Engineer: How does a small protein hold on to a surface where exposed hydrophobic side chains lie among arginines and lysines? That is the problem at this site on the ribonuclease P protein component from the Microgenomates group.

The target sequence is: MLPRCHRLPSFDTRQVLRAGKRITDNNMQLIYQPAHVSGNRFAFVVGTRVDKRATVRNRVRRLLRESVQHSIPSLIGSWDVVVIAKKPFIGQNQKDVEQEIRDMFIRGKLVSPISGTL

The starting 75-residue minibinder is: DEDSFYQLFIIKDEDGNWFLVDVEKRTETKMTDKELLEFLRENKEYAPYIAVFDPYGDQLGDGEELLKELEKEEQ

Computed backbone of the complex, before any changes:
């Protein structure tokens, strides 16, 4: 779903995981740092601890990707970001996940607090 | 506990090398297939919590699935 220019390659993922800032809420963790290239790049982590069923994990991964994609225009600067699911988001729709993503981006200062109220 | 679940990642690079990344310690360790197999066996209870990435940034699975794959290849 995300274009190739927004995919975070494994080399850069290792750098983010090693050196990035980390913030956590109940459903997810973000690990992130300023990118060396112009643009915003993302990796999405949904492991079997979230759910053993591949259909549930695929739904969670899709929700995260789409929520992030909708938030890309609001980002200030260029970032390499790893988004890690902790829970399956049962009972949450696209709107709910998108709002949680925006709140995390506000906490991490990847967006303006005023813009993050969208 | 669940928070420690996210401290370890396994990443394959384009050359086929494995890296075990510890986010809390901010370290990475290059591993052979044999070393990785031994690590996952020693830490089998934590393997489901360790995410495994391919060279292109996509998640291949978890440490439990990787352990099973490595054990098949050993034979």
């Amino acid at each position: 779903m995300l274009p190739r220019c927004h995919r975070l390659p494994s080399f850069d993922t290792r750098q983010v995981l090693r050196a990035g800032k980390r913030i956590t809420d109940n459903n997810m963790q973000l690990i992130y740092q300023p990118a060396h290239v112009s643009g915003n790049r993302f990796a999405f982590v949904v492991g079997t601890r979230v759910d053993k069923r591949a259909t549930v994990r695929n739904r969670v991964r899709r929700l995260l990707r789409e929520s992030v994609q909708h938030s890309i225009p609001s980002l200030i600067g260029s970032w390499d970001v790893v988004v890690i699911a902790k829970k399956p988001f049962i009972g949450q729709n696209q709107k709910d996940v998108e709002q949680e993503i925006r709140d995390m981006f506000i906490r991490g200062k990847l967006v303006s607090p005023i813009s993050g109220t969208l | 506990d669940e928070d420690s679940f996210y401290q370890l990642f396994i990443i394959k690079d384009e050359d086929g090398n494995w890296f075990l990344v510890d986010v809390e310690k901010r370290t990475e360790t290059k591993m052979t297939d044999k070393e990785l197999l031994e690590f996952l066996r020693e830490n089998k209870e934590y393997a489901p919590y360790i995410a495994v990435f391919d060279p292109y940034g996509d998640q291949l699975g978890d440490g439990e699935e990787l352990l099973k794959e490595l054990e098949k290849e050993e034979q």

Analyst: It has to cover nonpolar surface while leaving the charges either paired or in water. Every structure and every effect on binding here comes from computation rather than experiment. Each step mutates the incumbent, meaning the best binder so far, and is compared with it.

Engineer: What does V21→Q/R26→S do?

Analyst: It is predicted to be harmless, with no gain, so the starting design stays. On binder strand 2, Q21 keeps valine's contact with target R14 but loses target L17. On strand 3, serine gives up arginine's hydrogen bonds to the target backbone at R18, A19 and G20. The pose shifts, and new packing against target F11 may compensate.

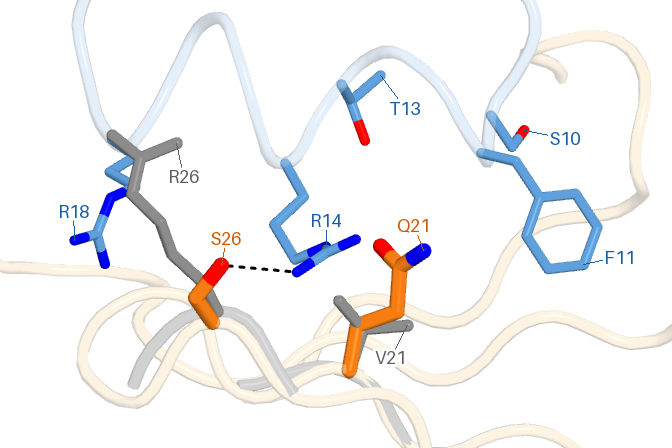
V21→Q/R26→S near target F11, R14 and R18, with the old binder laid onto the new pose, old side chains gray, new ones orange and target residues blue. Only one of the repeated predictions is pictured each time, with dashes for its possible hydrogen bonds; the description keeps to bonds found in a majority of the models.

Engineer: And A51→M/D62→E?

Analyst: Also harmless in the prediction, and not kept. Methionine on strand 4 reaches target V45 and G47, where alanine only grazed V45. Binder E62 preserves the loop's hydrogen bond to target T48 and adds bonds to the nearby backbone, but the extra contacts bring no clear benefit.

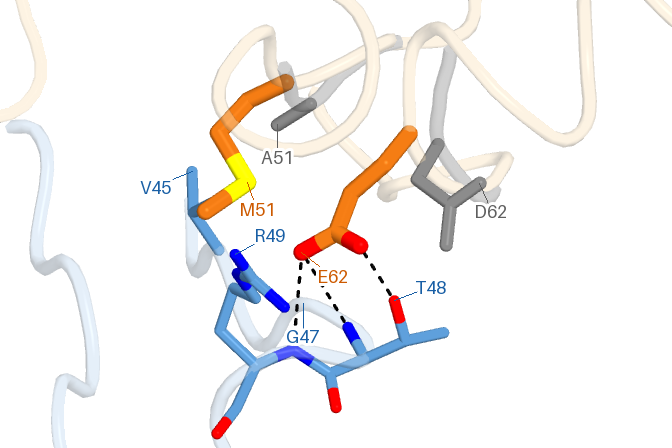
A51→M/D62→E beside target V45, G47, T48 and R49.

Engineer: What about P48→D/F53→M?

Analyst: This pair is predicted to be helpful and becomes the incumbent. Binder D48 makes a backbone hydrogen bond to target T48, which the loop's proline hardly reached. On strand 4, methionine rests against target V45 as phenylalanine did, perhaps fitting more easily because it is flexible. Either mutation could be responsible.

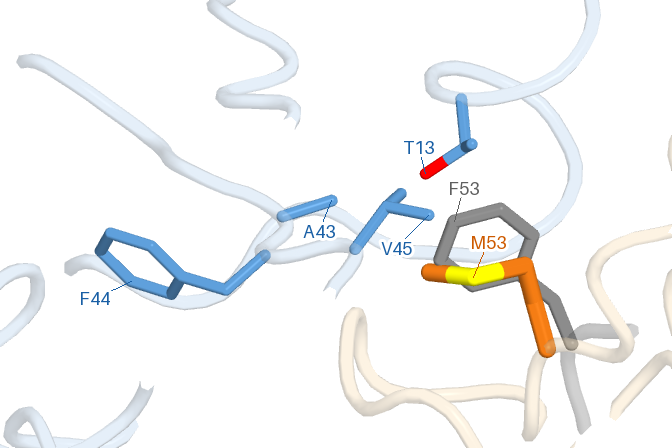
F53→M with target T13, A43, F44 and V45.

Engineer: How does R26→I/P55→Y fare?

Analyst: It is predicted to be very harmful. In the incumbent, binder R26 bonds to the backbone of target R18, and loop residue P55 shares a backbone hydrogen bond with target S10. The mutant cannot be placed reliably, so its contacts are unknown.

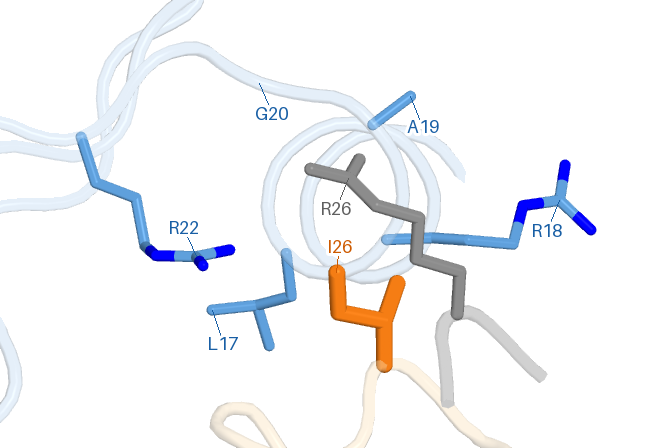
R26→I near target L17, R18, A19, G20 and R22.

Engineer: And R26→D/Y56→K?

Analyst: Very harmful too, by prediction, with no dependable pose. Binder Y56 sits in a loop at the fringe of target R7 and L8. A lysine there might be repelled, though replacing binder R26 could also matter.

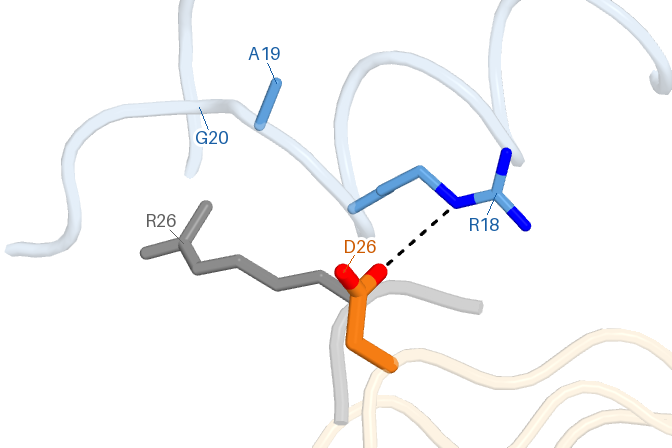
R26→D beside target R18, A19 and G20.

Engineer: What happens with E28→R/M53→S?

Analyst: The predicted effect is severely harmful, and no convincing complex emerges. Binder E28, on strand 3, forms salt bridges with target R14 and R18, so arginine would plausibly turn attraction into repulsion. Serine also removes most of the side chain covering target V45.

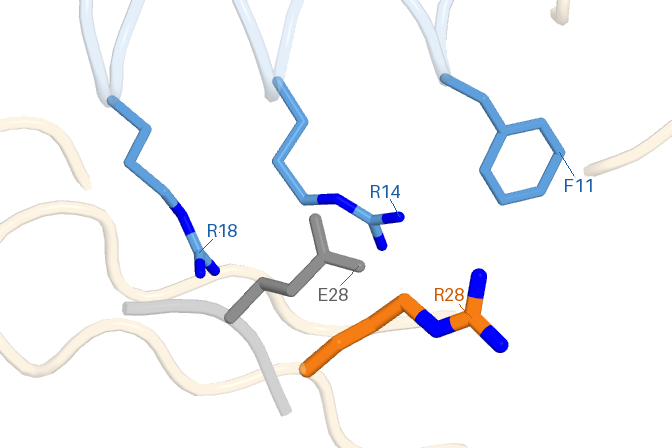
E28→R with target F11, R14 and R18.

Engineer: What of F19→E/M53→Y?

Analyst: That step is predicted to be very harmful, leaving the pose uncertain. Binder F19, on strand 2, lies against target R14, and glutamate may be a poor substitute for its ring despite the complementary charge. Tyrosine could also crowd the region around target V45.

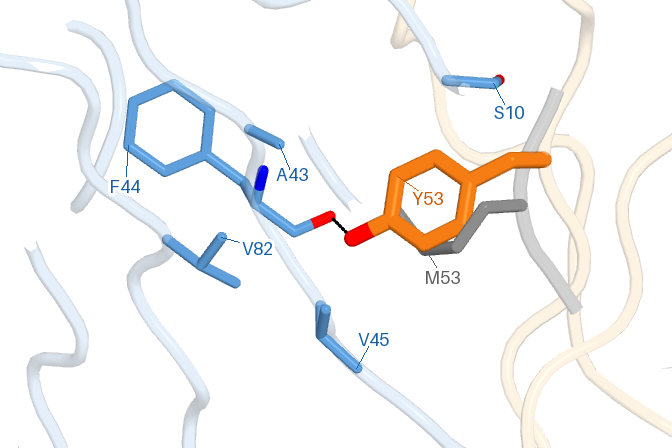
M53→Y among target S10, A43, F44, V45 and V82.

Engineer: And F5→P/R26→E?

Analyst: Harmless, the prediction says, and the incumbent stands. Proline loses the binder loop's contact with target Q29, while binder E26 replaces a hydrogen bond to the backbone of target R18 with a salt bridge. The pose shifts, and the gains and losses seem to cancel.

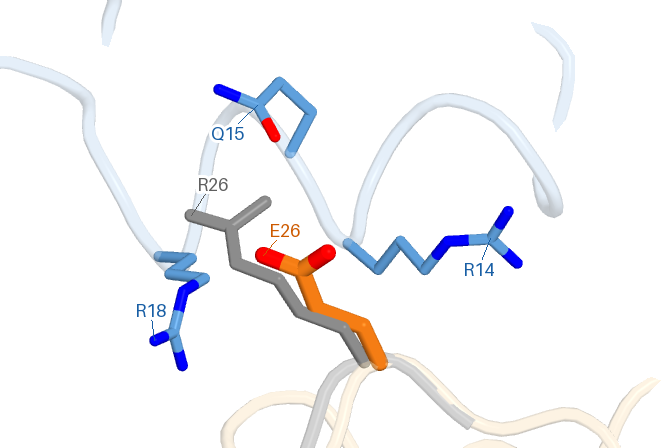
R26→E near target R14, Q15 and R18, with the old binder laid onto the new pose.

Engineer: What does I11→V/E42→K do?

Analyst: It is predicted to be helpful, and both mutations carry forward. Valine on strand 1 touches target S10 and R14 just as isoleucine did, and position 42 on binder helix 1 has no lasting contact either way. Binder R26 gains a bond to the backbone of target A19, but the contacts explain little.

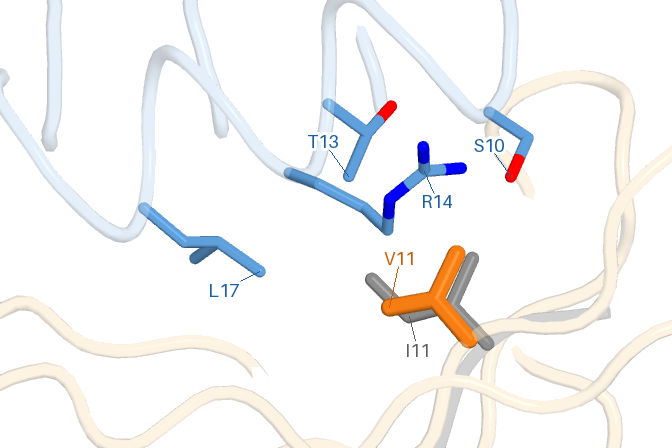
I11→V beside target S10, T13, R14 and L17.

Engineer: How about D3→N/D58→I?

Analyst: The prediction makes it harmful. Binder position 3 has no stable contact before or after, while loop position 58 trades a salt bridge with target R65 for packing against target M1. A backbone bond between binder G57 and target F44 also disappears. Losing these polar links may be the cost.

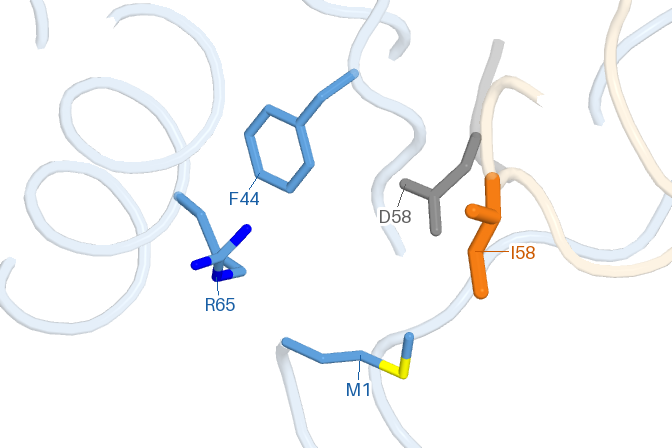
D58→I with target M1, F44 and R65.

Engineer: And R26→E/M53→F?

Analyst: Together they are predicted to be very harmful, with no trustworthy pose. They replace the side chains contacting target R18, A19 and V45. Binder E26 appears in a harmless pair earlier and F53 belongs to the starting design, so the damage may depend on the combination or the surrounding sequence.

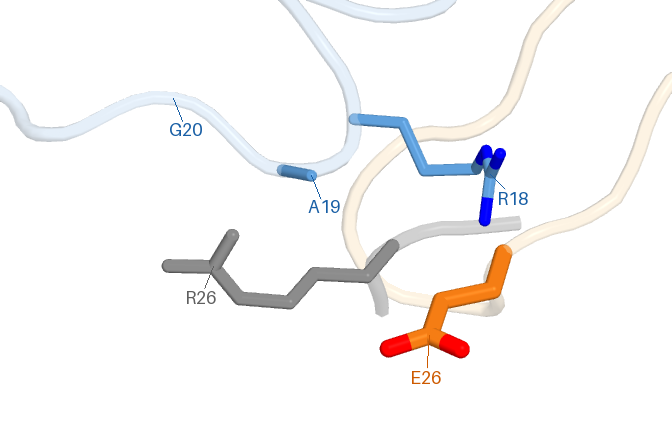
R26→E near target R18, A19 and G20.

Engineer: What comes of Y6→D/Y49→Q?

Analyst: These loop mutations are predicted to be harmless, and are not adopted. Binder Y6 packs against target V45, R49 and I84, whereas aspartate forms a salt bridge with that arginine, possibly an even exchange. Binder Q49 retains tyrosine's contact with target R49.

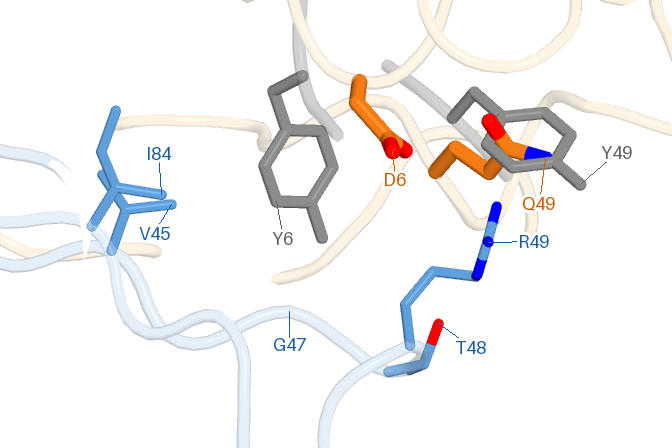
Y6→D/Y49→Q around target V45, R49 and I84.

Engineer: And K12→G/F19→V?

Analyst: A strongly harmful step, as modelled. Binder G12 keeps the backbone bond to target S10, and binder V19 still touches target R14, so the contacts offer little explanation. Glycine may loosen strand 1, and valine may cover the arginine less fully.

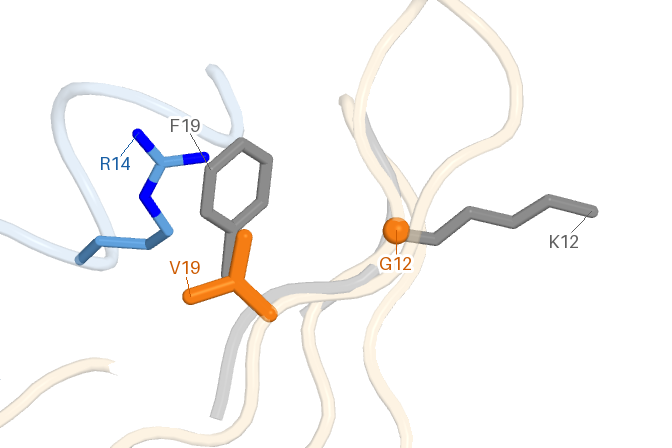
K12→G/F19→V with target R14.

Engineer: What about D3→L/V23→Q?

Analyst: It is predicted to be harmful. Binder position 3 still has no steady partner. In its loop, binder Q23 keeps valine's contacts with target L17 and R22, adding a hydrogen bond to the latter and packing against target I31. However, binder F5 and Y6 lose target Q29 and V45 respectively, which may outweigh that.

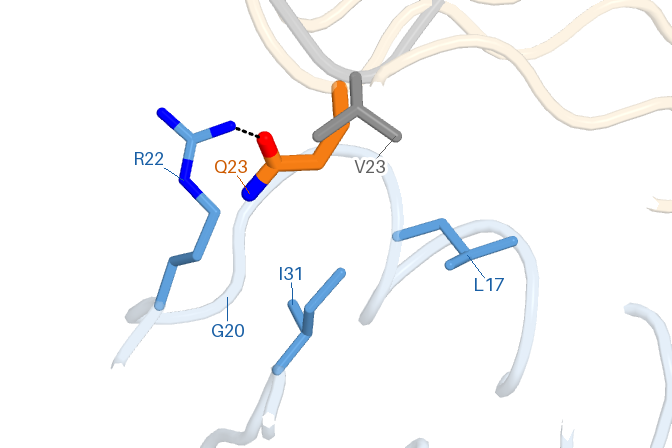
V23→Q among target L17, G20, R22 and I31.

Engineer: How does F19→E/D62→L turn out?

Analyst: Very harmful in the prediction, without a reliable pose. The ring against target R14 is gone, and leucine's side chain cannot replace aspartate's hydrogen bond to target T48. All the steps replacing binder F19 fare badly, although each includes a second mutation.

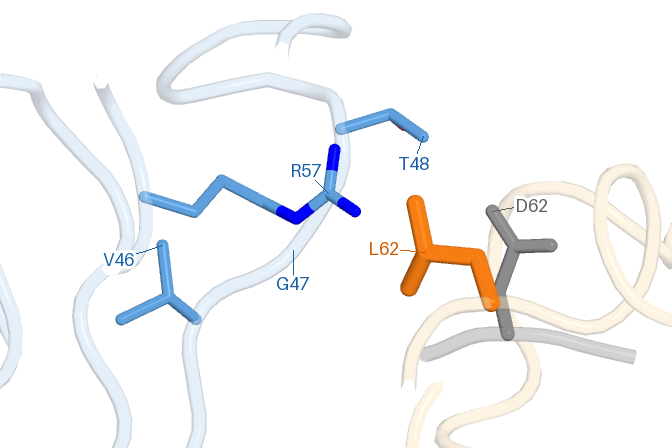
D62→L near target V46, G47, T48 and R57.

Engineer: And F5→Q/L36→A?

Analyst: This is predicted to be helpful and gives a new incumbent. Binder F5 packs against target T24, Q29 and K86. Glutamine keeps only Q29 of those, but adds a backbone hydrogen bond to target R49. Position 36 on binder helix 1 has no steady target contact, though an indirect contribution is possible.

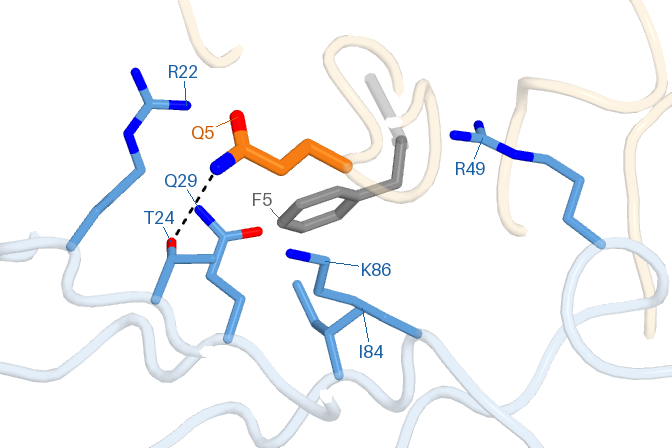
F5→Q with target T24, Q29, R49 and K86.

Engineer: What does Q5→F/L37→I do?

Analyst: It is predicted to be very helpful, and both mutations are kept. The restored phenylalanine makes backbone hydrogen bonds to target Q29 and R49 and packs against target R49, I84 and K86. Binder E2 now engages target R22, I23 and T24. Neither residue at binder position 37 holds a target contact. Since F5 is a reversion, the helix changes at 36 and 37 may let the N-terminal loop settle differently.

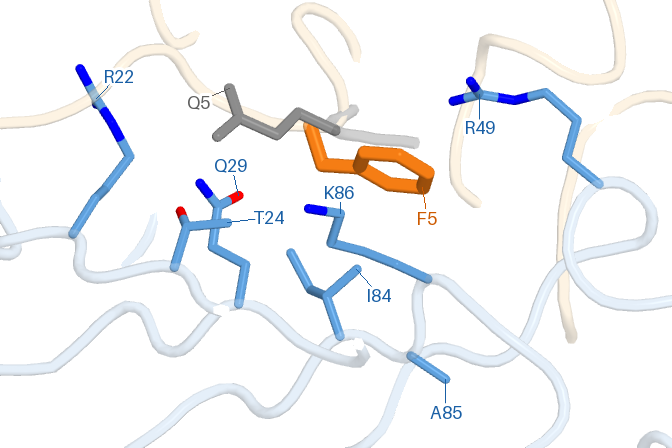
Q5→F among target Q29, R49, I84 and K86.

Engineer: What about K12→T/G61→T?

Analyst: The pair is predicted to be very harmful. Binder T12 retains the backbone bond to target S10, while loop residue T61 loses glycine's glancing contacts around target V45. The pose shifts and binder E2 loses its contacts along target R22 to T24. Perhaps the loop needs glycine's flexibility, but neither mutation is tested alone.

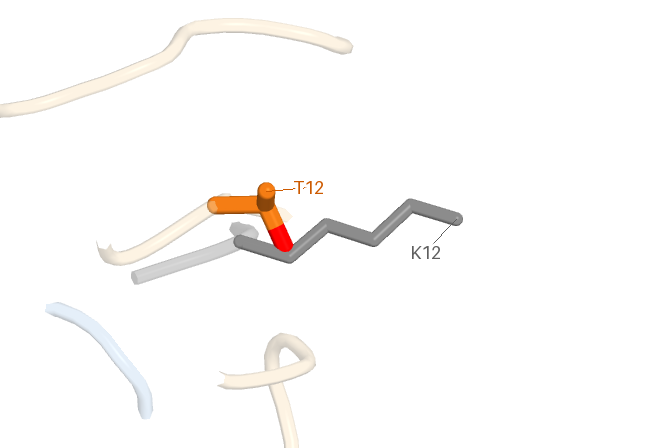
K12→T, with no target residue close enough to be drawn.

Engineer: And E28→L/E65→D?

Analyst: Markedly harmful, according to the prediction. Leucine still touches target R14 but forfeits the salt bridges to target R14 and R18. On helix 2, aspartate loses glutamate's bridges to target R57 and R61, plausibly because it is shorter. Binder E2 again loses contacts.

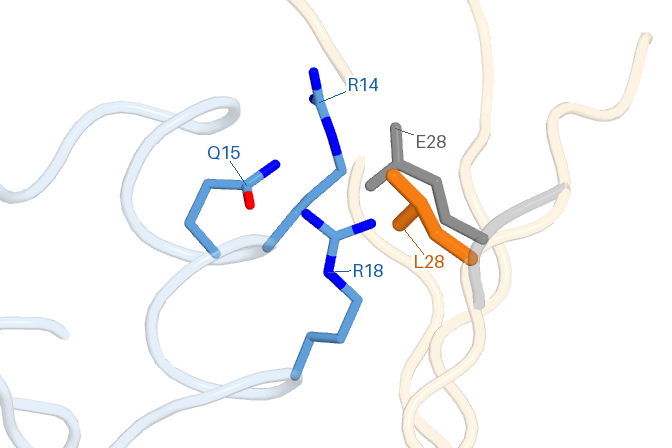
E28→L beside target R14, Q15 and R18.

Engineer: Which design is best overall?

Analyst: The incumbent after Q5→F/L37→I, which is predicted to bind far better than the start. Its net mutations are I11→V/L36→A/L37→I/E42→K/P48→D/F53→M.

Its sequence is: DEDSFYQLFIVKDEDGNWFLVDVEKRTETKMTDKEAIEFLRKNKEYADYIAVMDPYGDQLGDGEELLKELEKEEQ

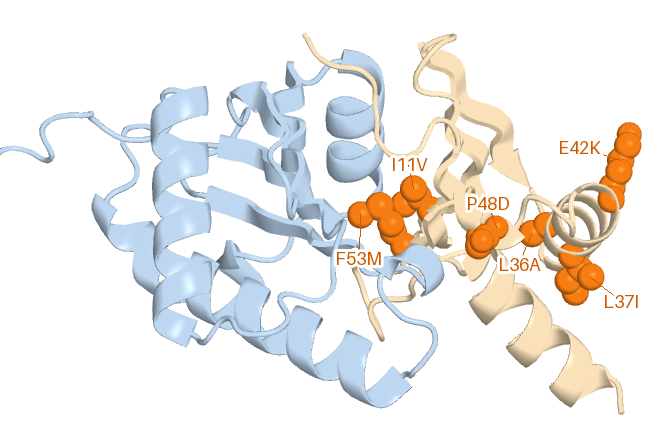
The final complex, with the target pale blue, the binder pale orange and side chains that differ from the start as orange spheres.

Engineer: So what does this target want from a binder?

Analyst: The predictions favor a nonpolar center with acidic edges. Binder M53 covers target A43, V45 and V82, the rings of binder F5, Y6 and F9 gather around target I84, and binder V11, F19 and V21 lie against target R14. Around them, binder E28 pairs with target R14 and R18, E64 with target K52, and E65 with target R57 and R61. An acid at binder position 62 bonds to target T48. Backbone hydrogen bonds from binder positions 2, 5, 12 and 48 add further anchors.

They disfavor combinations that remove or shorten those acids, replace binder F19 or M53, or change binder K12, while positions 6, 21, 49 and 51 look more tolerant. Because the mutations come in pairs, these single-position preferences remain inferences. More contacts alone do not ensure better predicted binding, and helix residues away from the interface deserve attention too.